# Side-chain changes in a minibinder against a bacterial molybdate/tungstate import ATP-binding protein

The starting design is a 91-residue minibinder that lays two helices and a loop against its target, a bacterial molybdate/tungstate import ATP-binding protein. Every structure and binding outcome here comes from calculation rather than experiment.

Target sequence: MITLKNLHVRLSEFFLDNISLDISEGEFFVLMGPTGSGKTVLLEAIAGLIPVTRGQIFIQEKEVTGLPPEKRGIGIVYQDQALFPHLTVRKNIAYGLRYHRISGEIAVERIDRLVSLLNLSHLLDRLPGNLSGGEKQRVALARALAVRPEVLLLDEPLSALDPNFREEVRNALKSLHRNTGTTFMMVTHDFVDALSLGDRAAVINNGHIEQAGPVDDIFQKPMSAFVANFVGMKNLFKARFEGTKTSLGDLEIELGRKPDNGQGHIAIRPEDILITRDAFSSTVRNMFKGKVAGVFAQGFTYEVHIRAGETVFKSLITQKALSELAIQEGEAVSISFPARAIHNF

Starting binder sequence: MNDYKLFLKYLFLKQLLKYLKAIVKSAKNGKISLKELKELYKIFKKQFDYLVKDIDNFKEFDFEEYKKEAEKYLKEIKKYIKEMEKEEKKK

This is the structural model for those sequences.
């Protein structure tokens, strides 16, 4: 559906270097990366706002590199929904169809289907000023899909929403993608959105693709330190492997398997680092005594830093666990993690 | 799809402002060459002219504020180009 061939963009501080991607028809593709990585620049280059310096863009096997946006068959939804404040929800959704060549009966059928999929029936006669952020976003999605674009482009569609509405819009995106069969391309800085919505993804950094593939592979099998950190493997260490083991300062880490290479990295998710006060379990191969170096709120969870020898580990725990274990800075604790929790590359 | 085409132009004019503002900042801070600034002016002037073509028929938003702001940034870029050309001729 979308093919990028050796795409280059250089527009002052906006930079893409030799980007090649292939997005299949009907795929939900997610482009991930930190702020300033080039993800929005790439999305806007595909849309036709940003000219490319070199390379080619194909949509549905047609080269669109030099075409204006309206000839590319794209719909786009930005984080700012840009609803028309003087038009009702119904008129906002129907906006692109007002002078369209489609008959009134066909236009009504399209709108009715989208309204049903997005649970907007009770809102149709309201003005946008009376809508929640989640409701506004669902209206913006309906408007963009009403004209049946070849591709729907989504720029951070969930990032400005309250947690209460984020899940609602996420479910709407799943339903729309399943029921329309439209190719979706979403850019986001949040890998959780990629996991919940995407079929395949790419991680972009400093204008380069770091890794691309099935979303599960990027999340579970990062191939670089940058990607491992990006997907939340916050315990990331350089490693020299000796048999099934590696050393982290004065600690010896057991992997339970022999890595293919003698050097690389190990990565362990914070949620796989267990904190205990007593050395009760003897079945875990990696158990170390340490001291709480810090406790940091992470929304509804806490990231606890534990110094074990020369190494600081990061563990993710609930507020309940924080209280029950009486975890405070300076407290002596034990940490443990099974060999299977260690990813190496 | 004339109305959706005009809506897309509106959205892209808003995004064009982001790029124009960044280019003005780079020129102000001396972080862009004369050659590069001339090329960017040519590119974004062309995109601006395309985006504002026939937009007078679009009454749904305050398009004139974005148009005026974009024109302001384009004039600033052209001013920096002229200043940098004078500096190069003195050398």
């Amino acid at each position: 559906m979308i093919t990028l061939k050796n795409l280059h963009v250089r527009l002052s501080e906006f930079f893409l270097d030799n980007i090649s991607l292939d997005i299949s028809e009907g795929e939900f593709f997610v482009l991930m990366g930190p702020t300033g990585s080039g993800k929005t620049v790439l999305l806007e280059a595909i849309a036709g706002l940003i000219p490319v310096t070199r390379g080619q863009i194909f949509i549905q096997e047609k080269e669109v590199t030099g075409l204006p946006p309206e000839k590319r068959g794209i719909g786009i939804v930005y984080q700012d929904q840009a609803l028309f404040p003087h038009l009702t929800v119904r008129k906002n959704i129907a906006y692109g169809l007002r002078y369209h060549r489609i008959s009134g009966e066909i236009a009504v059928e399209r709108i009715d289907r989208l309204v049903s999929l997005l649970n907007l029936s009770h809102l149709l006669d309201r003005l946008p000023g009376n809508l929640s952020g989640g409701e506004k976003q669902r209206v913006a999605l309906a408007r963009a899909l009403a004209v049946r674009p070849e591709v729907l482009l989504l720029d951070e569609p969930l990032s400005a929403l309250d947690p209460n509405f984020r899940e609602e819009v996420r479910n709407a995106l799943k339903s729309l993608h399943r029921n329309t069969g439209t190719t979706f391309m979403m850019v986001t800085h949040d890998f959780v959105d990629a996991l919940s919505l995407g079929d395949r993804a790419a991680v972009i950094n400093n204008g380069h693709i770091e890794q691309a593939g099935p979303v599960d592979d990027i999340f579970q099998k990062p191939m670089s330190a940058f990607v491992a950190n990006f997907v939340g493997m916050k315990n990331l260490f350089k490693a020299r492997f000796e048999g099934t083991k590696t050393s982290l300062g004065d600690l010896e880490i057991e992997l339970g398997r022999k890595p293919d290479n003698g050097q690389g990295h190990i990565a362990i998710r914070p949620e796989d680092i267990l904190i205990t006060r007593d050395a009760f379990s003897s079945t875990v191969r990696n158990m170390f005594k340490g001291k709480v170096a810090g406790v940091f709120a992470q929304g509804f969870t806490y990231e606890v830093h534990i110094r074990a020898g020369e190494t600081v580990f990061k563990s993710l725990i609930t507020q309940k666990a924080l209280s029950e274990l009486a975890i405070q800075e300076g407290e002596a604790v034990s940490i443990s993690f099974p060999a299977r929790a260690i990813h190496n590359f | 799809m004339n109305d959706y085409k005009l809506f897309l132009k509106y959205l892209f004019l808003k995004q064009l402002l982001k790029y124009l503002k960044a280019i003005v900042k780079s020129a102000k801070n001396g972080k862009i060459s004369l050659k590069e600034l001339k090329e960017l002016y040519k590119i974004f002037k062309k995109q601006f002219d395309y985006l504002v073509k026939d937009i007078d028929n679009f009454k749904e938003f305050d398009f004139e504020e974005y148009k005026k702001e974009a024109e302001k940034y384009l004039k600033e870029i052209k001013k920096y180009i002229k200043e940098m050309e004078k500096e190069e001729k003195k050398k």

The binder's first helix makes most of the contacts. Its Phe7 sits among target Phe84, Tyr95 and Arg143, its Phe12 covers target Ala47, Leu49, Pro69 and Ile76, and its Tyr19 hydrogen-bonds to target Glu44. On the second helix, Leu40 and Phe44 lean on target Leu11, while Tyr50 lies against target Pro68 and Pro69. In the loop, Glu60 forms a salt bridge with target Arg98.

Each candidate changes binder residues in the baseline, the best design so far, and is compared with it.

## Glutamine in place of Met1, leucine in place of Asp3, proline in place of Tyr19

Together, these changes bring a large predicted loss. The calculation cannot place the binder with confidence, so there are no new contacts to interpret. Tyr19 normally rests on target Phe14, Glu44 and Ile50. Proline lacks both its aromatic ring and the backbone NH that a helix uses for hydrogen bonding. That makes it a likely cause, though the other changes may contribute.

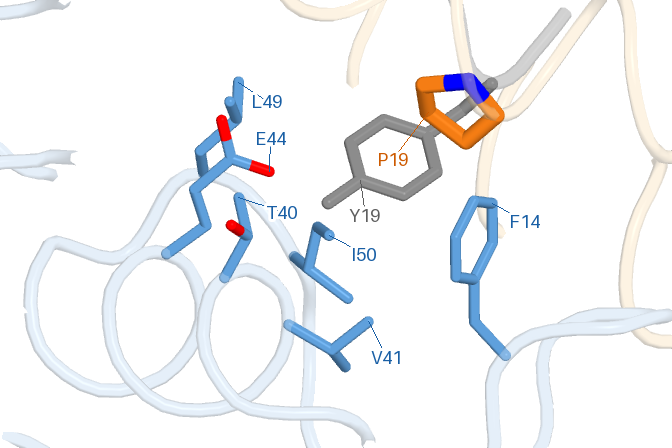
Proline (orange) in place of Tyr19 (gray), with target residues including Phe14, Glu44 and Ile50 in blue. Each close-up shows one of several predicted models, with close polar atoms joined by dashes; some don't hold up in repeat predictions, and the text doesn't count them.

## Asparagine in place of Leu16, glutamine in place of Ile32, aspartate in place of Leu40

This candidate is strongly disfavored by the calculation. Where Leu40 sits against target Leu11 and Ser12, aspartate only grazes them. Gln32 reaches target Ser12, and Asn16 brushes target Leu49. All three changes trade hydrophobic side chains for polar ones, which could disturb the binder's own fold as well as the interface.

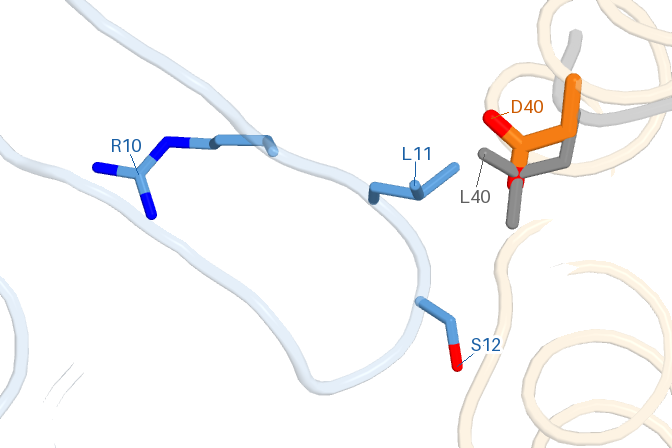
Aspartate in place of Leu40, beside target Arg10, Leu11 and Ser12.

## Tyrosine in place of Phe44

Tyrosine here is predicted to diminish binding sharply. The ring stays on target Leu11 but shifts from target Ile50 to Pro51. Binder Tyr19 and Leu40 lose their respective contacts with target Phe14 and Leu11. The added hydroxyl may fit poorly in this nonpolar spot, at a cost that new contacts elsewhere do not repay.

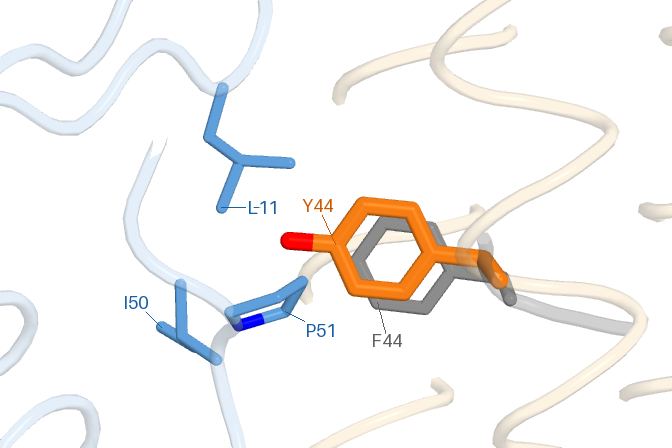
Tyrosine in place of Phe44, near target Leu11, Ile50 and Pro51.

## Isoleucine in place of Leu40

The result with isoleucine is a predicted gain. It touches the same target residues as leucine, Leu11 and Ser12, so the differences lie elsewhere. Binder Gln15 gains a hydrogen bond to target Glu44, Ile23 meets target Phe14, and Ser26 moves its hydrogen bond from target Ser12 to Glu13. Branching closer to the backbone may subtly reseat the helices. Ile40 is carried forward in the new baseline.

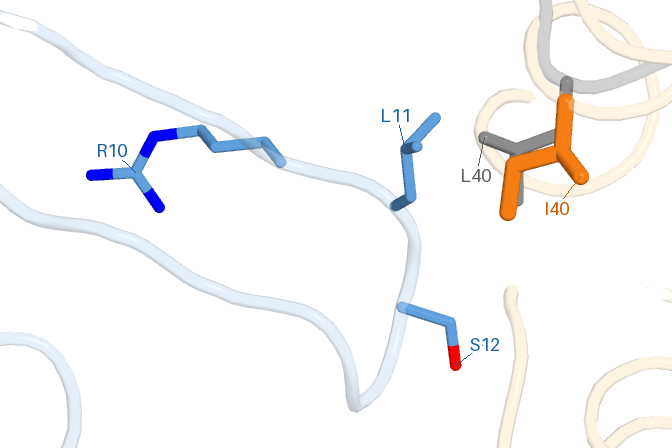
Isoleucine in place of Leu40, beside target Arg10, Leu11 and Ser12.

## Leucine in place of Phe7

Predicted binding is essentially unchanged with leucine. Like phenylalanine, it contacts target Phe84, Tyr95 and Arg143, suggesting that this site needs hydrophobic bulk more than an aromatic ring. The baseline keeps Phe7.

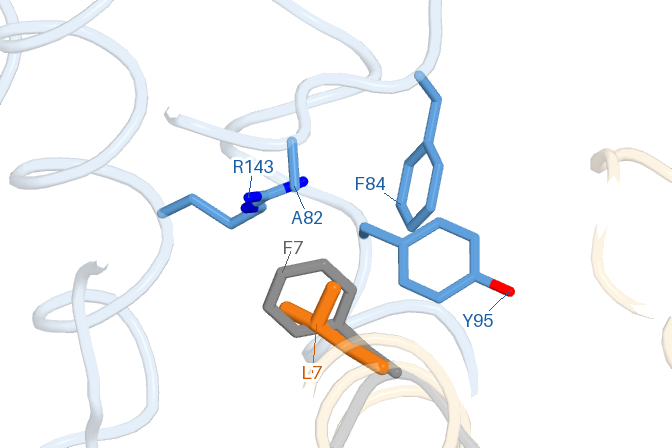
Leucine in place of Phe7, among target Phe84, Tyr95 and Arg143.

## Glutamate in place of both Tyr4 and Tyr50, lysine in place of Glu60

A large predicted loss follows, and no reliable bound arrangement emerges. In the baseline, Tyr4 covers target Gly96 and Val147, Tyr50 hydrogen-bonds to target Glu70, and Glu60 pairs with target Arg98. The changes remove two rings and would set like charges against both of those charged partners. Repulsion is plausible, but the effects cannot be separated.

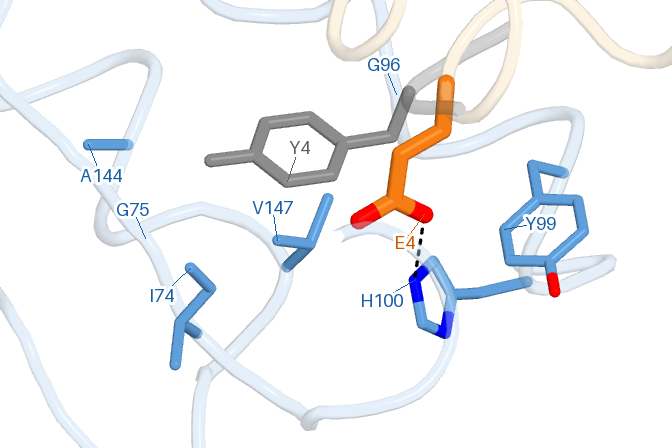
Glutamate in place of Tyr4, with target Ile74, Gly96, Tyr99 and Val147.

## Glutamate in place of Gln15

The calculation rates glutamate about level with the baseline. It keeps glutamine's packing against target Glu44, Leu49 and Tyr78, but the hydrogen bond to Glu44 gives way to two neighboring negative charges. The contacts do not explain why this costs so little. Gln15 stays.

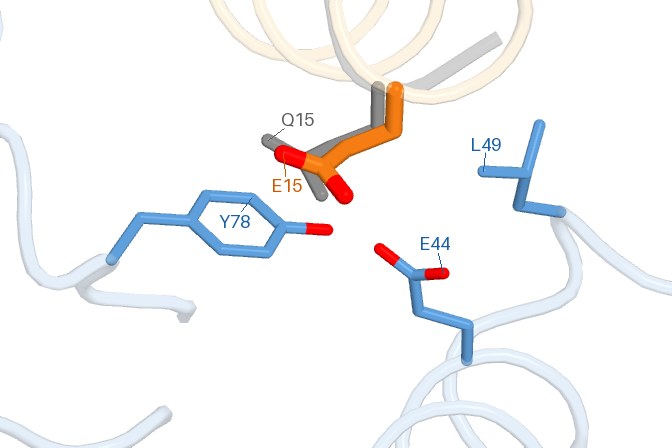
Glutamate in place of Gln15, near target Glu44, Leu49 and Tyr78.

## Tryptophan in place of Tyr4, phenylalanine in place of Leu11, leucine in place of Ile23

This combination is predicted to diminish binding greatly. Trp4 leaves target Val147 and spreads onto Tyr95, Tyr99 and Arg143, while Phe11 adds target Ala82. Meanwhile Leu23 comes away from target Phe14, and binder Phe12 from target Ile76. The larger rings may prop the helix out of position, so a side chain that touches more residues need not improve the overall fit.

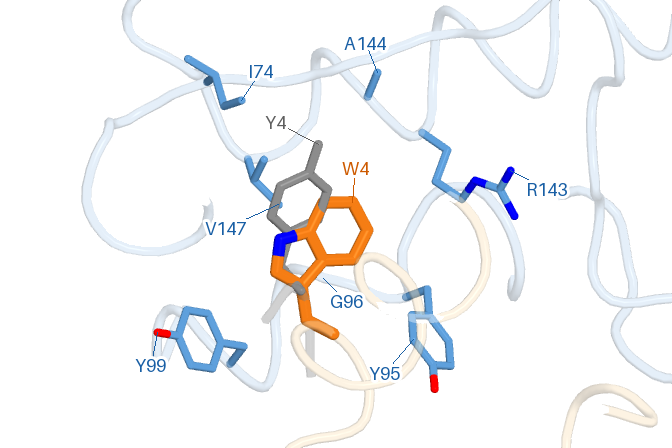
Tryptophan in place of Tyr4, with target Tyr95, Gly96, Tyr99, Arg143 and Val147.

## Threonine in place of Tyr10

Threonine gives a large predicted loss. Neither side chain steadily touches the target in this comparison, so direct contacts offer no explanation. Binder Glu60 does lose its salt bridge with target Arg98. Tyrosine may support the binder's loop, or threonine, a poorer helix former, may unsettle the first helix.

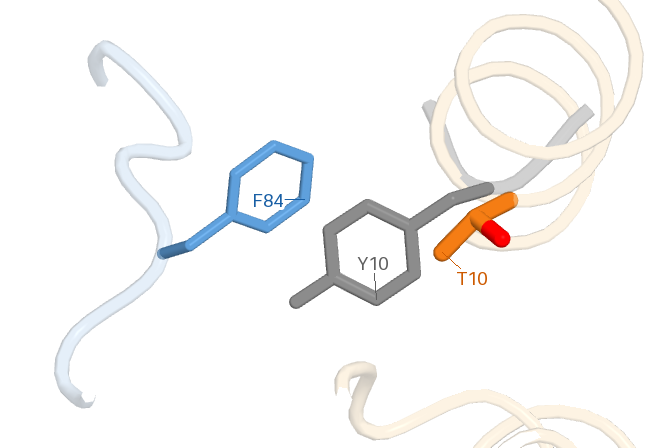
Threonine in place of Tyr10, with target Phe84.

## Glutamate in place of Phe7

The calculation heavily disfavors glutamate here. It forms a salt bridge with target Arg143 but gives up target Tyr95, and binder Lys5 loses its salt bridge with target Glu70. Since leucine is tolerated, the likely problem is burying a charge: one ion pair may not repay the cost of stripping water from a carboxylate.

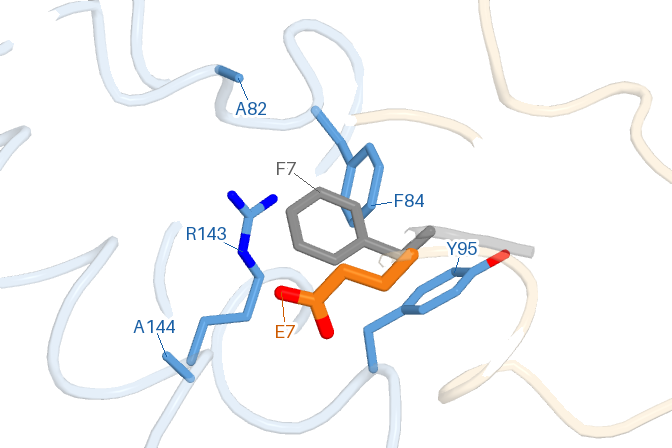
Glutamate in place of Phe7, among target Phe84, Tyr95 and Arg143.

## Isoleucine in place of Phe12

With isoleucine, the predicted loss is large. Phenylalanine in this baseline spans target Ala47, Leu49, Pro69, Ile76 and Tyr78, whereas isoleucine reaches only Leu49 and Pro69. Hydrophobicity alone appears insufficient on a patch this broad, where the ring's reach and flat shape probably matter.

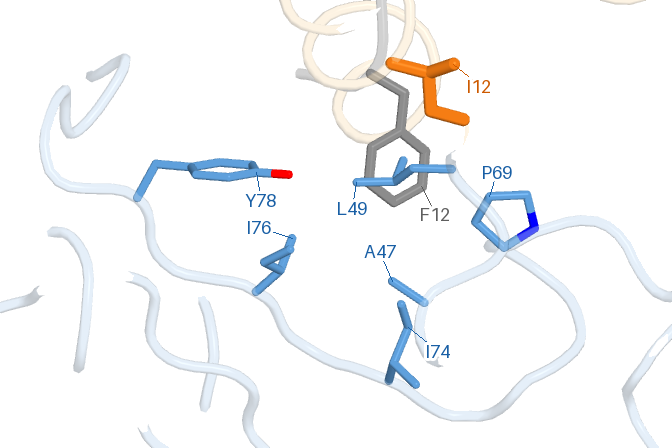
Isoleucine in place of Phe12, with target Ala47, Leu49, Pro69, Ile76 and Tyr78.

## Leucine in place of Lys14

This change is predicted to diminish binding. Lysine's salt bridge with target Asp80 disappears, and leucine only skims target Ala82. Farther along the helix, Ala22 and Ile23 both lose target Phe14. A positive charge seems to suit this acidic neighbor better than a hydrocarbon does.

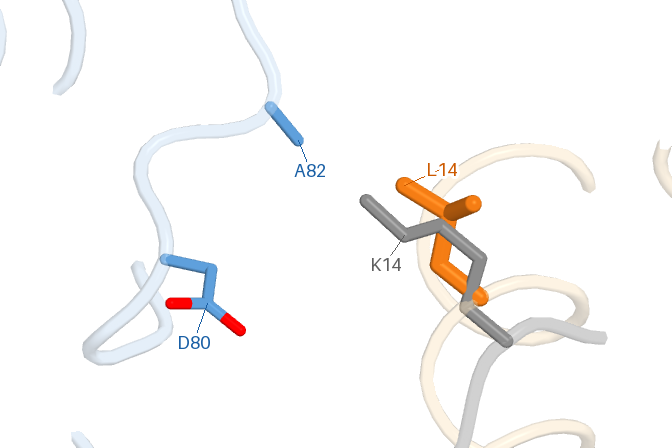
Leucine in place of Lys14, near target Asp80 and Ala82.

## Glycine in place of Asp3, histidine in place of Tyr4, valine in place of Leu6

These changes are predicted to boost binding. Asp3's contact with target Tyr95 and salt bridge with Arg98 give way to a hydrogen bond between the backbones of Gly3 and that arginine. His4 retains tyrosine's packing on target Gly96 and Val147 and adds hydrogen bonds to the target backbone at Ile74 and Gly96. Val6 meets target Tyr95, where leucine has no steady contact.

Smaller side chains may let this end of the helix settle closer, though no single change can be credited. All three join Ile40 in the baseline.

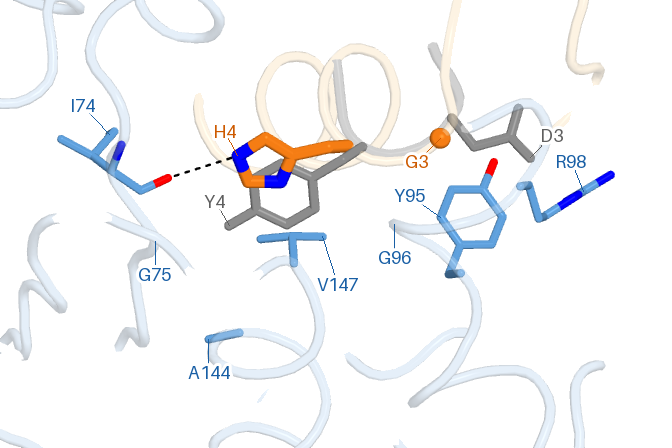
Histidine in place of Tyr4 and glycine in place of Asp3, with target Ile74, Gly96, Arg98 and Val147.

## Glutamine in place of Phe12

Glutamine is disfavored by the calculation. Like isoleucine, it holds target Leu49 and Pro69 but loses Ala47, Ile76 and Tyr78. A polar and a nonpolar replacement thus leave the same gaps, supporting the inference that the ring's coverage matters.

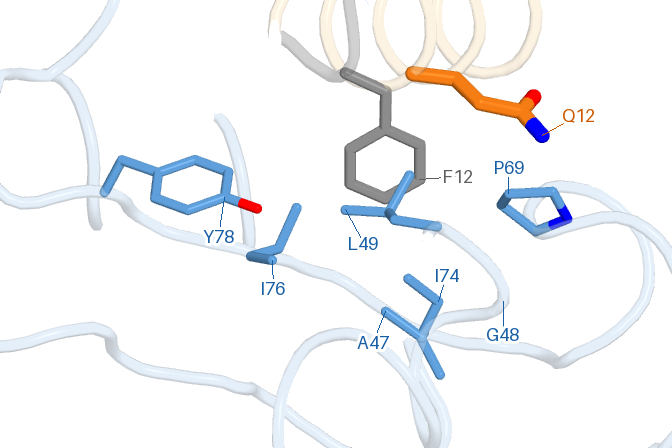
Glutamine in place of Phe12, with target Ala47, Leu49, Pro69, Ile76 and Tyr78.

## Leucine in place of Ile43

Leucine makes little predicted difference. It keeps target Pro51 and loses target Leu11, while binder Gln47 gains a hydrogen bond to the backbone of target Gly48. These effects may offset each other, and Ile43 stays.

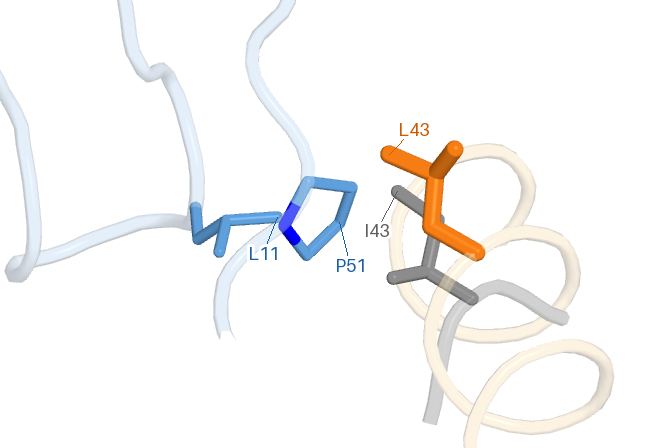
Leucine in place of Ile43, beside target Leu11 and Pro51.

## Glutamine in place of Leu8, glycine in place of Phe12, tyrosine in place of Phe61

This candidate shows a large predicted loss. Glycine leaves the patch under Phe12 almost bare. Gln8 loses target Pro69 and hydrogen-bonds to the backbone of target Ile74, which binder His4 no longer does. Tyr61 shifts from target His86 to Phe84 and Tyr95. The earlier single changes make removal of Phe12 the leading suspect, although it is not isolated here.

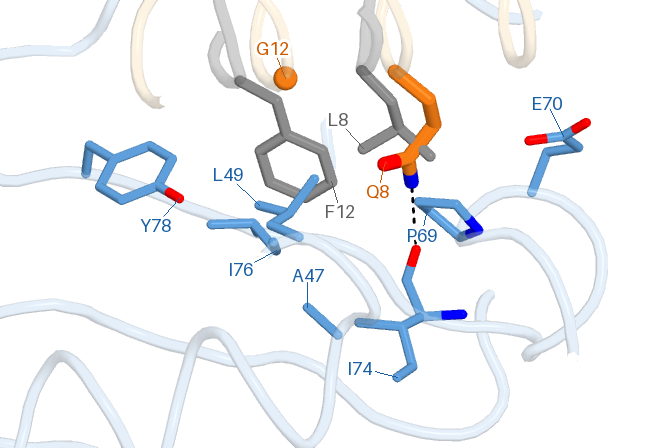
Glutamine in place of Leu8 and glycine in place of Phe12, with target Leu49, Pro69, Glu70 and Ile74.

## Arginine in place of Gln15

Arginine leaves predicted binding about where it is. A salt bridge replaces the hydrogen bond to target Glu44, contact with target Tyr78 persists, and target Leu49 is added. Neutral, negative and positive side chains all fare similarly here, so packing may matter more than charge. Gln15 is retained.

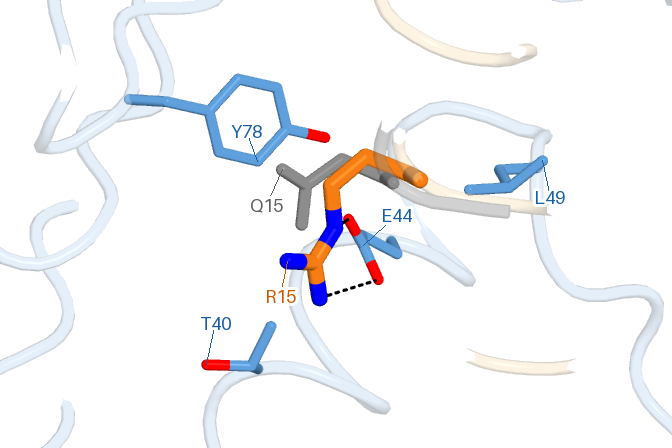
Arginine in place of Gln15, near target Glu44, Leu49 and Tyr78.

## The resulting design

The best design overall has glycine in place of Asp3, histidine in place of Tyr4, valine in place of Leu6 and isoleucine in place of Leu40. It shows a large predicted gain over the start, and its interface is modelled with confidence.

Final binder sequence: MNGHKVFLKYLFLKQLLKYLKAIVKSAKNGKISLKELKEIYKIFKKQFDYLVKDIDNFKEFDFEEYKKEAEKYLKEIKKYIKEMEKEEKKK

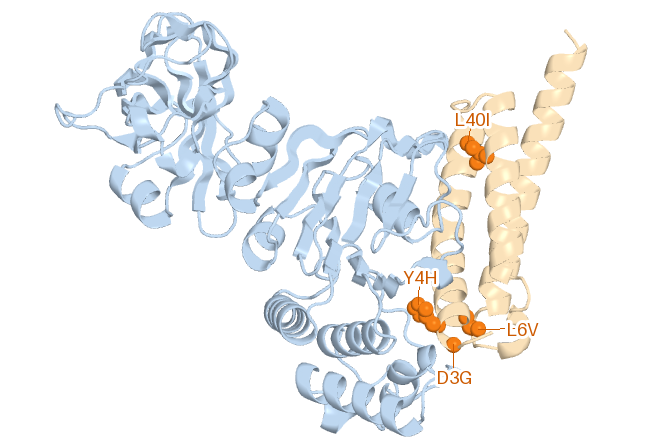
The final complex, with the target pale blue, the binder pale orange and side chains that differ from the start as orange spheres.

## What this target wants from a binder

The predictions favor a first helix with a well-fitted hydrophobic face. Position 12 does best with phenylalanine spanning the patch around target Leu49, Pro69 and Ile76. Position 7 accepts phenylalanine or leucine against target Phe84 and Tyr95. Lysine is preferred at position 14, opposite target Asp80, while position 15 tolerates long polar side chains of either charge.

At the start of that helix, Gly3, His4 and Val6 are favored as a set, with the first two hydrogen-bonding to the target backbone. On the second helix, the calculation prefers nonpolar side chains around target Leu11 and Pro51: isoleucine at 40, isoleucine or leucine at 43, and phenylalanine at 44. Binder Tyr10, which touches target Phe84 in the final model, is worth keeping. So, probably, are Tyr19 and Tyr50, though they are changed only in combinations.

The predictions argue against glutamate at 7, threonine at 10, smaller side chains at 12 and an added hydroxyl at 44. Less directly, they also disfavor proline within the first helix, larger rings at 4 and 11, aspartate at 40, and like charges facing target Glu70 and Arg98.